Nanobody CDR changes against a Gnk2-homologous domain: a residue-by-residue account

The target was a Gnk2-homologous domain-containing protein from Solanoideae, possibly represented here by a single domain. Gnk2-type domains take their name from ginkbilobin-2, an antifungal protein of ginkgo seeds. The binder was a nanobody of 125 residues. Nothing was tested at the bench: the structures were computed, and every effect on binding is a model's prediction. Both chains are numbered sequentially from their first residue, so the nanobody numbers do not follow an antibody scheme.

Target sequence: MCWFSSFVRSEPNTKVENYICNGNVYDKTGPFSLSLAYVVEGLQNVTPNQGYDYYITSPYPNDALAYGHATCNSIIEFSDCGLCLSSAKSFLLSTCDGSIGGQVQFGDCSMRYEQYSFS

Starting nanobody sequence: QVQLVETGGGLVQTGGSLRLSCKASGRTISRYMMGWFRQAPGKERDFVAKISRNGDLITYADSVKGRFTISRDNASNMVYLLMNNLKPEDTAVYYCAAARAESYGQTDPDEYDYWGQGTQVTVSS

The two are predicted to dock like this:
Amino acid sequence: MCWFSSFVRSEPNTKVENYICNGNVYDKTGPFSLSLAYVVEGLQNVTPNQGYDYYITSPYPNDALAYGHATCNSIIEFSDCGLCLSSAKSFLLSTCDGSIGGQVQFGDCSMRYEQYSFS
Amino acid sequence: QVQLVETGGGLVQTGGSLRLSCKASGRTISRYMMGWFRQAPGKERDFVAKISRNGDLITYADSVKGRFTISRDNASNMVYLLMNNLKPEDTAVYYCAAARAESYGQTDPDEYDYWGQGTQVTVSS
Repeated sequence: MCWFSSFVRSEPNTKVENYICNGNVYDKTGPFSLSLAYVVEGLQNVTPNQGYDYYITSPYPNDALAYGHATCNSIIEFSDCGLCLSSAKSFLLSTCDGSIGGQVQFGDCSMRYEQYSFS
Repeated sequence: QVQLVETGGGLVQTGGSLRLSCKASGRTISRYMMGWFRQAPGKERDFVAKISRNGDLITYADSVKGRFTISRDNASNMVYLLMNNLKPEDTAVYYCAAARAESYGQTDPDEYDYWGQGTQVTVSS
């Protein structure tokens, strides 16, 4: 009986390895704010079930779309991928507050958003 | 465009303190990452400290950690550098700088868009 160990519970590595916030800002009362929210929520919630590598585009309006991408380290568990991306979303919304584009690389995941399609 | 003016430099004895101020005009600093650099005679301009646009991420050069404190007051368009326990090697011209983009590391002077004229700090033994 004993599988343990008590190895400390694993948690995702959310040490910031790199980030960029675009110097230009969007109007927080305008439609891009909703498009961005759609994208970063989708990246957090869907990426673990889409192979740890997921692109998303907001659905409307066509003149204020947001585009996003997220990845997780392939060796971490599904739940840790979600936790890491939750932290990445919070980092971008706080540190890059108001930026029309931003990206962060943590040890175990990454997240990026822009006002234009990218790959 | 933003104009930056540093004040508060002067002559101080080893172990003393100074507070530098950087007043911005032309535009509010709320959208800028702000930093302090210093340049001793015959040396390159060296990173001292930076503070993110919303104040939540602060980085210091190792040589000043624990002695210097950067802060910002976006409402008054001011950035400060409180310098405690000053040493002769802190003698330099100190520059305030601003960058529109914000990135990891960002300790290279070439990554900053706007600069003040500088204020002299001289620490005597």

In the starting model, CDR3 lay along the target strand running from Glu17 to Cys21. Binder Glu102 and Tyr104 paired through their backbones with target Cys21 and Tyr19, and Ser103, between them, rested against Ile20. CDR2 faced the target's helical residues: Arg53 and Asn54 hydrogen-bonded around Ser94, Thr95 and Ser99, while Leu57 sat against Tyr19 and Phe91. Arg31 of CDR1 covered Val25 in a target loop. Each mutant below was compared with the reference, meaning the best-ranked design at that point.

1. The first mutant carried p.Tyr104Met in CDR3. Tyr104 lay against target Val16, Glu17, Asn18 and Tyr19, and its backbone paired with that of Tyr19. Next to the reference, the p.Tyr104Met variant was predicted to bind the target far better, and it became the new reference. Met104 kept the whole set of contacts. Elsewhere, binder Arg100 came to rest on target Gly23, while Arg31 lost Val25 and Arg53 lost its hydrogen bond to the Thr95 backbone. These contacts do not explain so large a gain; a flexible, nonpolar side chain may simply suit this surface better than a rigid phenol.

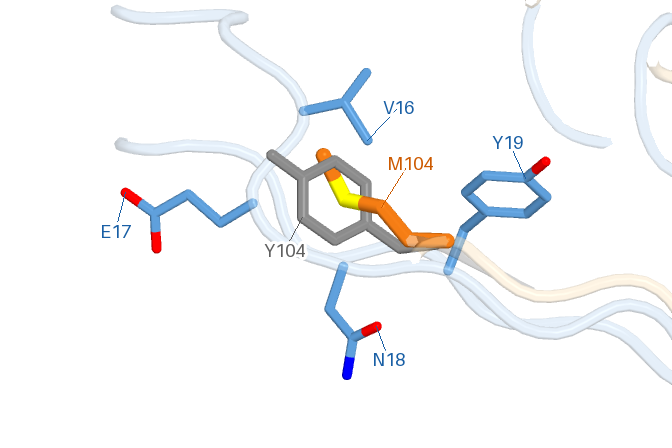
Close-up of p.Tyr104Met near target Val16, Glu17, Asn18 and Tyr19, with the old side chain in gray, the new one in orange and the target's residues in blue. These views use one predicted model apiece and draw its polar contacts as dashes; the description keeps to bonds found in a majority of the models.

2. The next mutant combined p.Asp56Asn/p.Ala101Val/p.Glu102Gln. Asp56, in CDR2, only grazed target Ser94, and Ala101, in CDR3, lay loosely near Cys21, Asn22 and Gly23. Glu102 hydrogen-bonded to Tyr19, covered Tyr19 and Cys21, and paired with Cys21 through its backbone. p.Asp56Asn/p.Ala101Val/p.Glu102Gln, predicted call: better. All three changes were carried forward. Asn56 gained a hydrogen bond to Thr95, Val101 reached Ile20, and Gln102 exchanged the Tyr19 hydrogen bond for one to the Thr95 backbone, keeping its other contacts. Arg100 no longer rested on Gly23. Two acids became neutral amides, which may have helped, but this mutant cannot divide the credit among its changes.

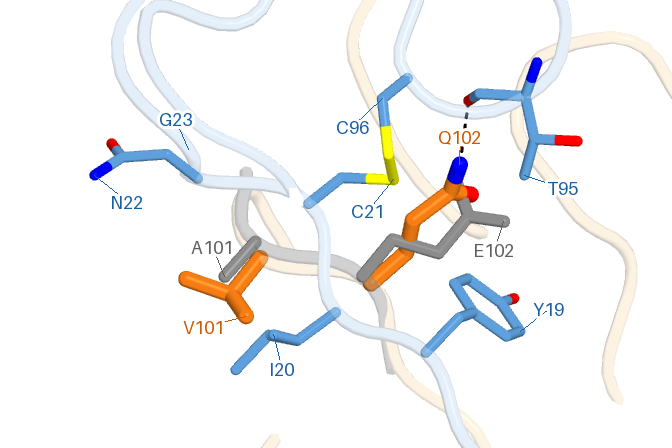
Close-up of p.Glu102Gln and p.Ala101Val, with target Tyr19, Ile20, Cys21, Asn22, Gly23, Thr95 and Cys96.

3. p.Ser103Asp was made in CDR3, where the small Ser103 rested against target Ile20. If the reference was edited by p.Ser103Asp, it was predicted to bind the target far less strongly, so serine stayed. Asp103 still touched Ile20, and no contact was lost. A plausible reason is that a larger, charged group was poorly placed beside a nonpolar isoleucine.

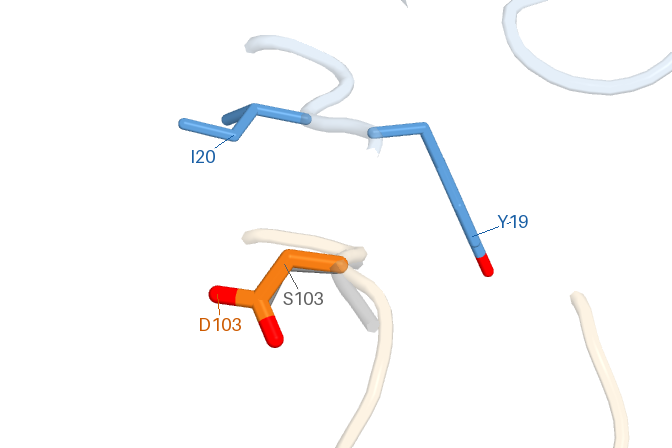
Close-up of p.Ser103Asp beside target Tyr19 and Ile20.

4. p.Gln102Gly removed the side chain at the centre of CDR3. Gln102 covered target Tyr19 and Cys21, hydrogen-bonded to the Thr95 backbone, and paired with Cys21 through its own backbone. Put simply, p.Gln102Gly was predicted to make this binder stick to the target much less tightly, and the reference was unchanged. Only the backbone pairing with Cys21 remained, and the neighbouring Val101 and Ser103 both lost their contact with Ile20. The likely cause is the missing side chain, perhaps along with the extra freedom glycine gives a loop.

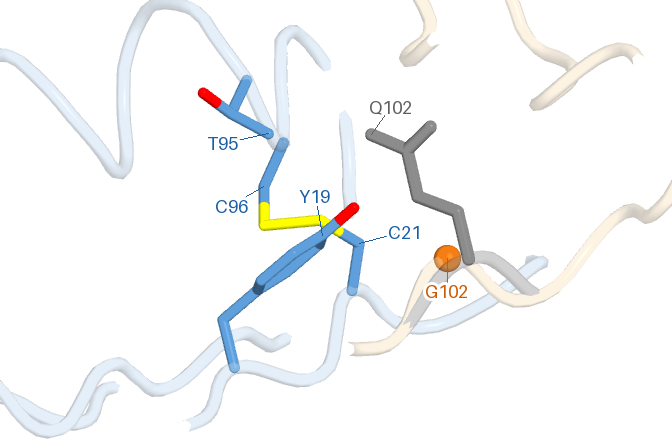
Close-up of p.Gln102Gly, with target Tyr19, Cys21, Thr95 and Cys96.

5. p.Arg53Glu reversed the charge at a CDR2 position. In the reference, Arg53 hydrogen-bonded to target Ser99. With p.Arg53Glu in place, the binder was predicted to underperform the reference by a wide margin, and arginine was kept. The model did not place Glu53 reliably, so no new contacts can be described. The result suggests that a negative charge is unwelcome here, but the contacts cannot confirm it.

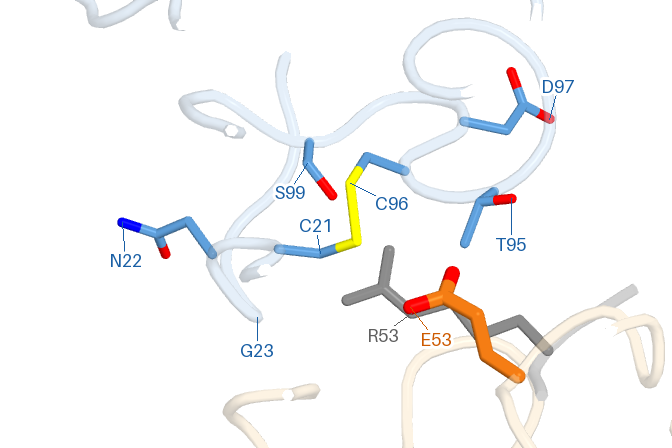
Close-up of p.Arg53Glu, with target Cys21, Asn22, Gly23, Thr95, Cys96, Asp97 and Ser99.

6. p.Val101Trp placed a large aromatic ring in CDR3, where Val101 lay against target Ile20. The computed reading of p.Val101Trp: probably a loss in affinity, plain rather than large. Valine stayed. Trp101 touched more of the target than valine had, covering Ile20, Cys21 and Asn22, but the hydrogen bond from binder Arg100 to Asn24 disappeared. The rigid bulk of tryptophan may have disturbed its surroundings; more contact was not, in this model, better binding.

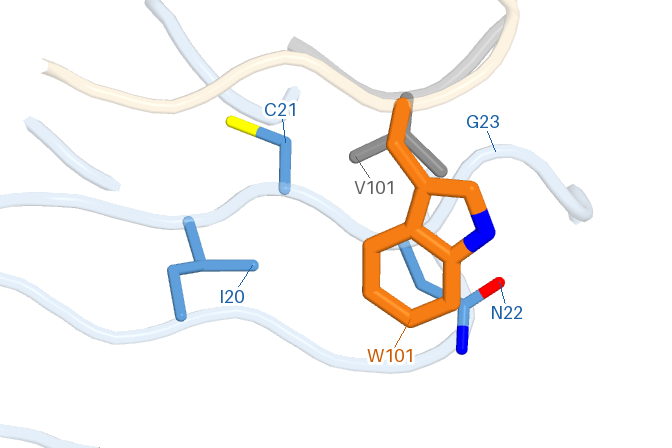
Close-up of p.Val101Trp, with target Ile20, Cys21, Asn22 and Gly23.

7. p.Gln102Asn kept the amide at position 102 but shortened the side chain by one carbon. Gln102 still covered target Tyr19 and Cys21 and reached the Thr95 backbone with a hydrogen bond. Next to the reference, the p.Gln102Asn variant was predicted to bind the target far worse, and glutamine was retained. Asn102 kept its packing and its backbone pairing with Cys21, but hydrogen-bonded to Tyr19 instead of Thr95. Arg100 also lost its hydrogen bond to Asn24. The shorter side chain probably could not span the distance to Thr95.

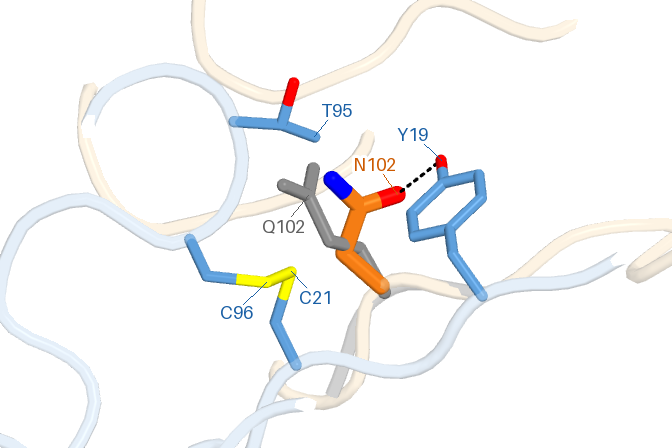
Close-up of p.Gln102Asn, with target Tyr19, Cys21, Thr95 and Cys96.

8. p.Arg53Ser replaced the long, charged CDR2 side chain with a short, polar one. Arg53 was still hydrogen-bonded to target Ser99. p.Arg53Ser, predicted call: better. Ser53 joined the reference. It hydrogen-bonded to the Thr95 backbone in place of Ser99. Around it, Asn54 switched its hydrogen bond from the Ser94 backbone to Thr95, and Leu57 gained Val16, while Arg100 lost Asn24 and Val101 lost Ile20. A compact hydroxyl may let CDR2 sit closer to the target, although contacts were both won and lost.

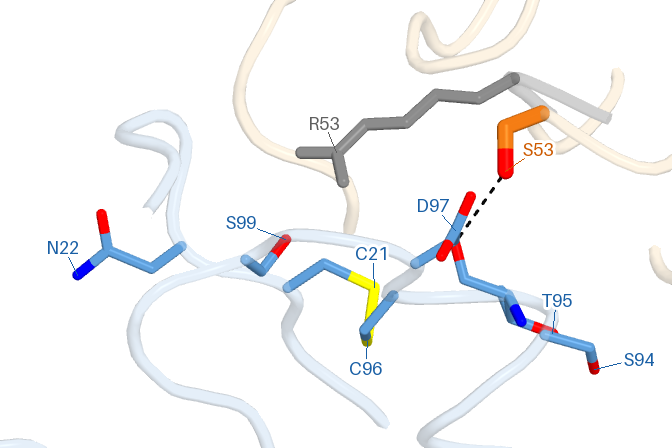
Close-up of p.Arg53Ser, with target Cys21, Asn22, Ser94, Thr95, Cys96, Asp97 and Ser99.

9. p.Arg31Gly stripped the side chain from a CDR1 position. Arg31 covered target Val25 and hydrogen-bonded to the Asp97 backbone, though it also lay near the like-charged Lys28. If the reference was edited by p.Arg31Gly, it was predicted to bind the target far less strongly, so arginine stayed. Gly31 made only slight contact with Asn22, Gly23 and Val25. Some contacts appeared elsewhere, including Tyr32 against Gly23, but the hydrogen bonds from Asn54 and Asn56 to Thr95 were lost, as was Leu57's contact with Val16. Arginine's reach and hydrogen bond probably outweighed its repulsion from Lys28.

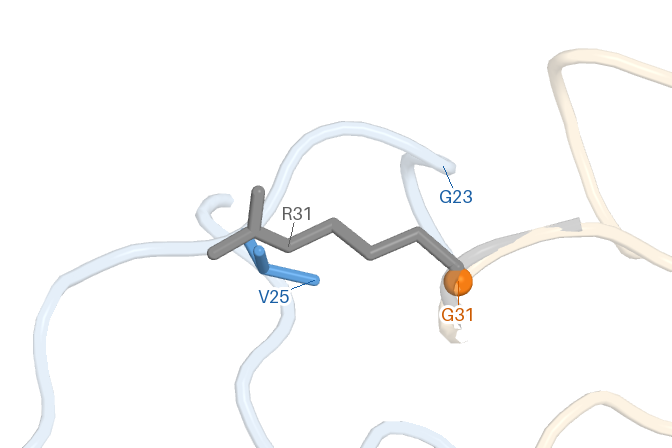
Close-up of p.Arg31Gly, with the old binder laid onto the new pose, near target Gly23 and Val25.

10. This mutant combined p.Ser52Phe/p.Ser53Leu/p.Met104Ala. Ser52, in CDR2, lay loosely near target Tyr19, and Ser53 hydrogen-bonded to the Thr95 backbone. Met104 covered Val16, Glu17, Asn18 and Tyr19 and paired with Tyr19 through its backbone. Put simply, the three changes together were predicted to make this binder stick to the target much less tightly, and none was kept. No dependable position was modelled for any of the new residues. Swapping polar serines for greasy side chains and trimming methionine could each have hurt, but the mutant does not show which did.

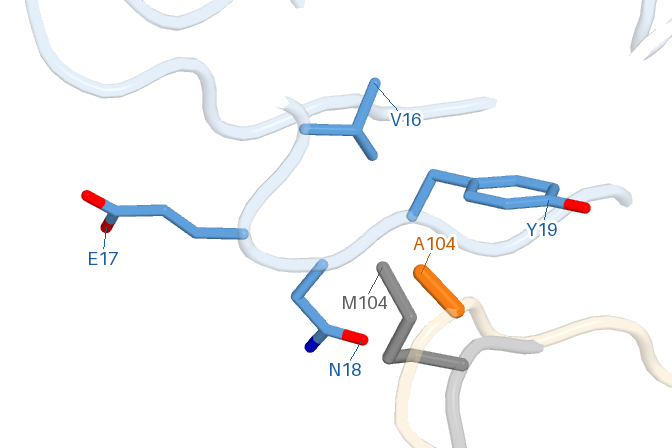
Close-up of p.Met104Ala, with target Val16, Glu17, Asn18 and Tyr19.

11. Another triple mutant carried p.Ser53Asp/p.Val101Tyr/p.Ser103Asn. Ser53 hydrogen-bonded to the target's Thr95 backbone, Val101 lay lightly near Cys21 and Gly23, and Ser103 had slight contact with Tyr19 and Ile20. With the three changes in place, the binder was predicted to underperform the reference by a wide margin, and the reference stood. Again the model gave no trustworthy placement for the new side chains. The loss belongs to the combination, and the contacts do not apportion it.

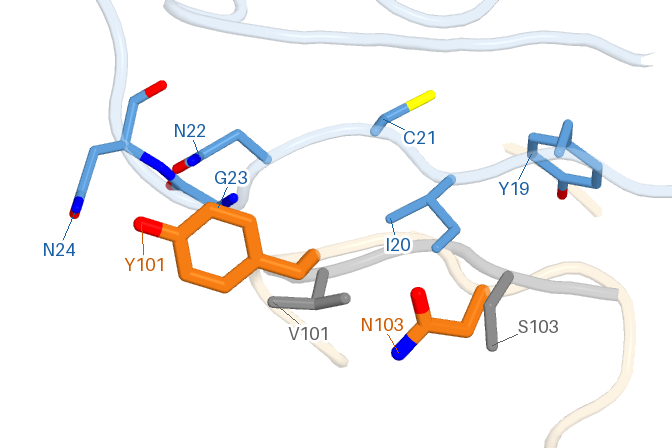
Close-up of p.Val101Tyr and p.Ser103Asn, with the variant laid onto the earlier design's pose, near target Tyr19, Ile20, Cys21, Asn22, Gly23 and Asn24.

12. p.Gln102Glu swapped the neutral amide at position 102 for an acid of nearly the same size. Gln102 covered target Tyr19 and Cys21, paired with Cys21 through its backbone, and hydrogen-bonded to the Thr95 backbone. The computed reading of p.Gln102Glu: probably a large loss in affinity. Glutamine was kept. Glu102 had no reliable modelled position. Because the two side chains are so alike in size, the negative charge is the likeliest culprit, and the result supports a share for glutamine in the gain of the second mutant.

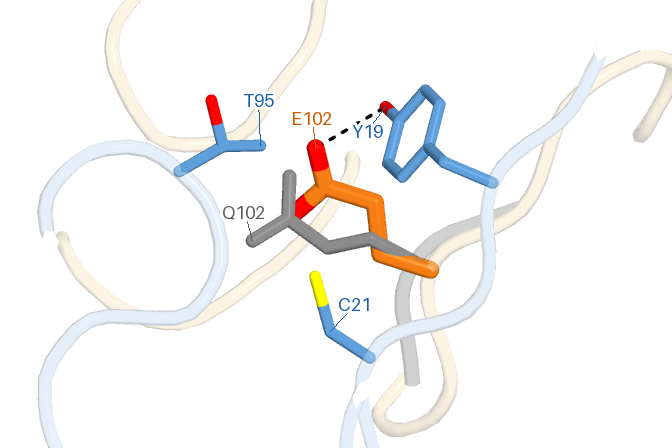
Close-up of p.Gln102Glu, with target Tyr19, Cys21 and Thr95.

13. p.Ser103Asn was made alone. Ser103 had only light contact with target Tyr19 and Ile20. Next to the reference, the p.Ser103Asn variant was predicted to bind the target far worse, and serine remained. Asn103 made the same light contacts, so these do not explain the drop. Asparagine is neutral but larger than serine, which suggests that size alone may matter here.

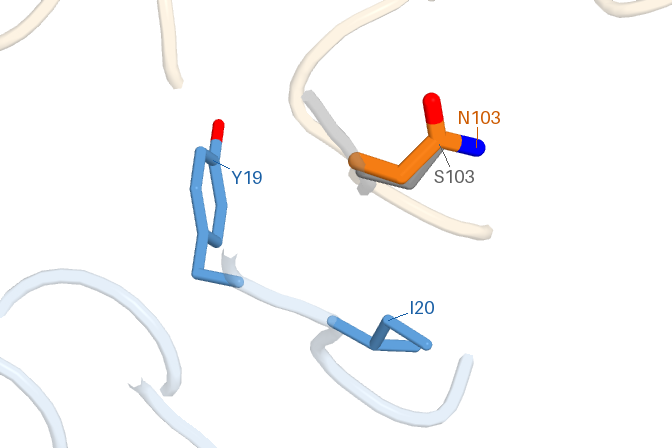
Close-up of p.Ser103Asn beside target Tyr19 and Ile20.

14. p.Val101Arg put a long, positively charged side chain in CDR3, where Val101 lay lightly near target Cys21 and Gly23. p.Val101Arg, predicted call: better. Arg101 was carried forward. It still had only slight contact with the target, adding Ile20 to the other two residues. The contacts therefore give little reason for the gain; a flexible, polar side chain may be comfortable at this thinly covered edge.

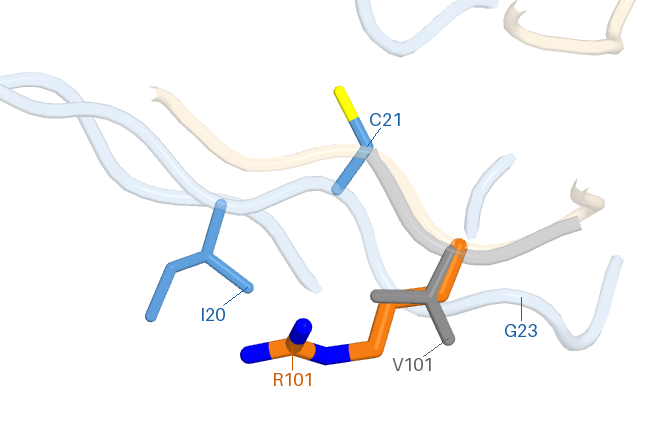
Close-up of p.Val101Arg, with target Ile20, Cys21 and Gly23.

15. p.Ser103Tyr introduced an aromatic ring at the position of Ser103, which lightly touched target Tyr19 and Ile20. If the reference was edited by p.Ser103Tyr, it was predicted to bind the target far less strongly, and serine was retained. Tyr103 packed more firmly against Ile20, yet that did not rescue the prediction. The ring's size is the probable problem, in line with the losses seen for aspartate and asparagine.

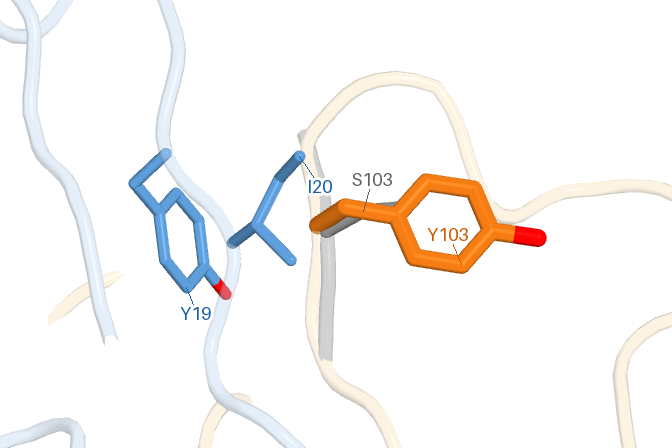
Close-up of p.Ser103Tyr beside target Tyr19 and Ile20.

16. This mutant combined p.Asn54Ser/p.Arg101Leu/p.Gln102Trp. Asn54 hydrogen-bonded to target Ser94, Arg101 lay lightly near Ile20, Cys21 and Gly23, and Gln102 held its contacts with Tyr19, Cys21 and the Thr95 backbone. Put simply, the three changes were predicted to make this binder stick to the target much less tightly, and none was adopted. The new residues could not be placed with confidence. Tryptophan lacks glutamine's amide and is far bulkier, which may have contributed, but the other two changes cannot be excluded.

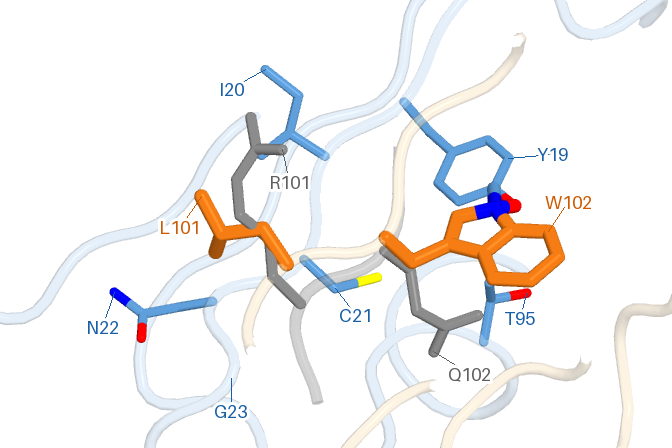
Close-up of p.Gln102Trp and p.Arg101Leu, with target Tyr19, Ile20, Cys21, Asn22, Gly23 and Thr95.

17. p.Asn54Arg lengthened a CDR2 side chain and gave it a positive charge. Asn54 hydrogen-bonded to target Ser94. With p.Asn54Arg in place, the binder was predicted to match the reference, so asparagine was left in place. Arg54 hydrogen-bonded to the Ser94 backbone and formed a salt bridge with Asp97, and Gln102 gained a hydrogen bond to Tyr19. The extra interactions brought no clear benefit; the cost of stripping water from the charged groups may have cancelled it.

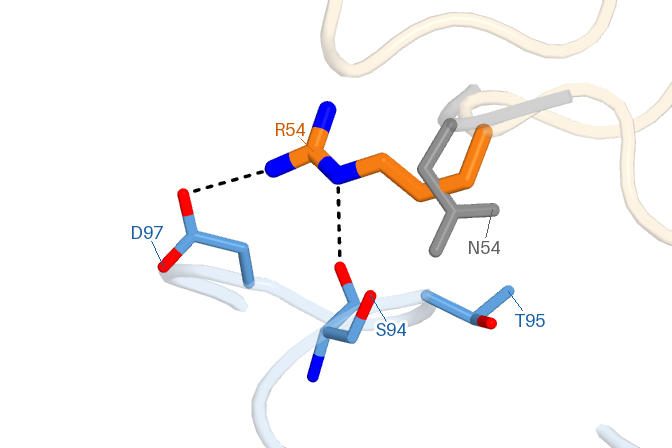
Close-up of p.Asn54Arg, with target Ser94, Thr95 and Asp97.

The best design overall was the reference set by the fourteenth mutant. It differed from the start by p.Arg53Ser/p.Asp56Asn/p.Ala101Arg/p.Glu102Gln/p.Tyr104Met and was predicted to bind far better than the starting nanobody.

Final nanobody sequence: QVQLVETGGGLVQTGGSLRLSCKASGRTISRYMMGWFRQAPGKERDFVAKISSNGNLITYADSVKGRFTISRDNASNMVYLLMNNLKPEDTAVYYCAAARRQSMGQTDPDEYDYWGQGTQVTVSS

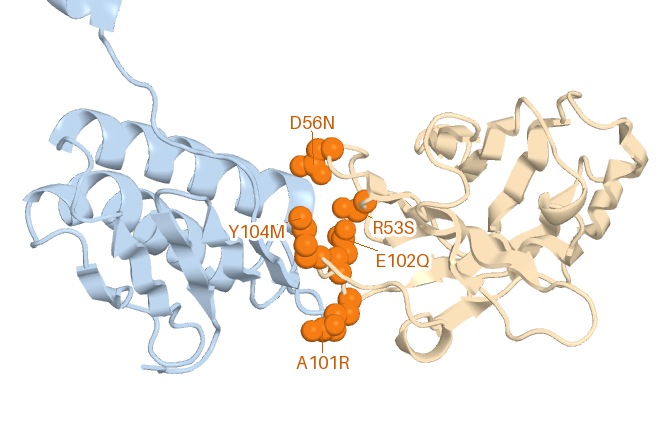
The whole final complex, with the target in pale blue, the binder in pale orange and the side chains that differ from the start as orange spheres.

The predictions favored a binder that lays CDR3 along the target's Glu17 to Cys21 strand and sets CDR2 against Ser94 and Thr95. Position 102 wanted glutamine: glycine, the shorter asparagine and the charged glutamate were each predicted to be far worse. Position 103 wanted a small residue, since aspartate, asparagine and tyrosine all failed there against serine. At position 104, methionine was strongly preferred to tyrosine over Val16 to Tyr19; alanine was tried only in company.

In CDR2, a short, polar serine at position 53 was favored over arginine, and glutamate was strongly disfavored. Position 54 accepted asparagine or arginine equally. Asn56 hydrogen-bonded to Thr95, but its own contribution was never isolated, and Leu57, set against Val16, Tyr19 and Phe91, was never varied. In CDR1, Arg31 was worth keeping for its hydrogen bond to the Asp97 backbone. Position 101 favored arginine over valine, and valine over tryptophan.

The predictions advise against adding negative charge at positions 53, 102 or 103, and against bulk at position 103. They also caution against counting contacts: Trp101, Tyr103 and Arg54 all gained some without a predicted gain in binding.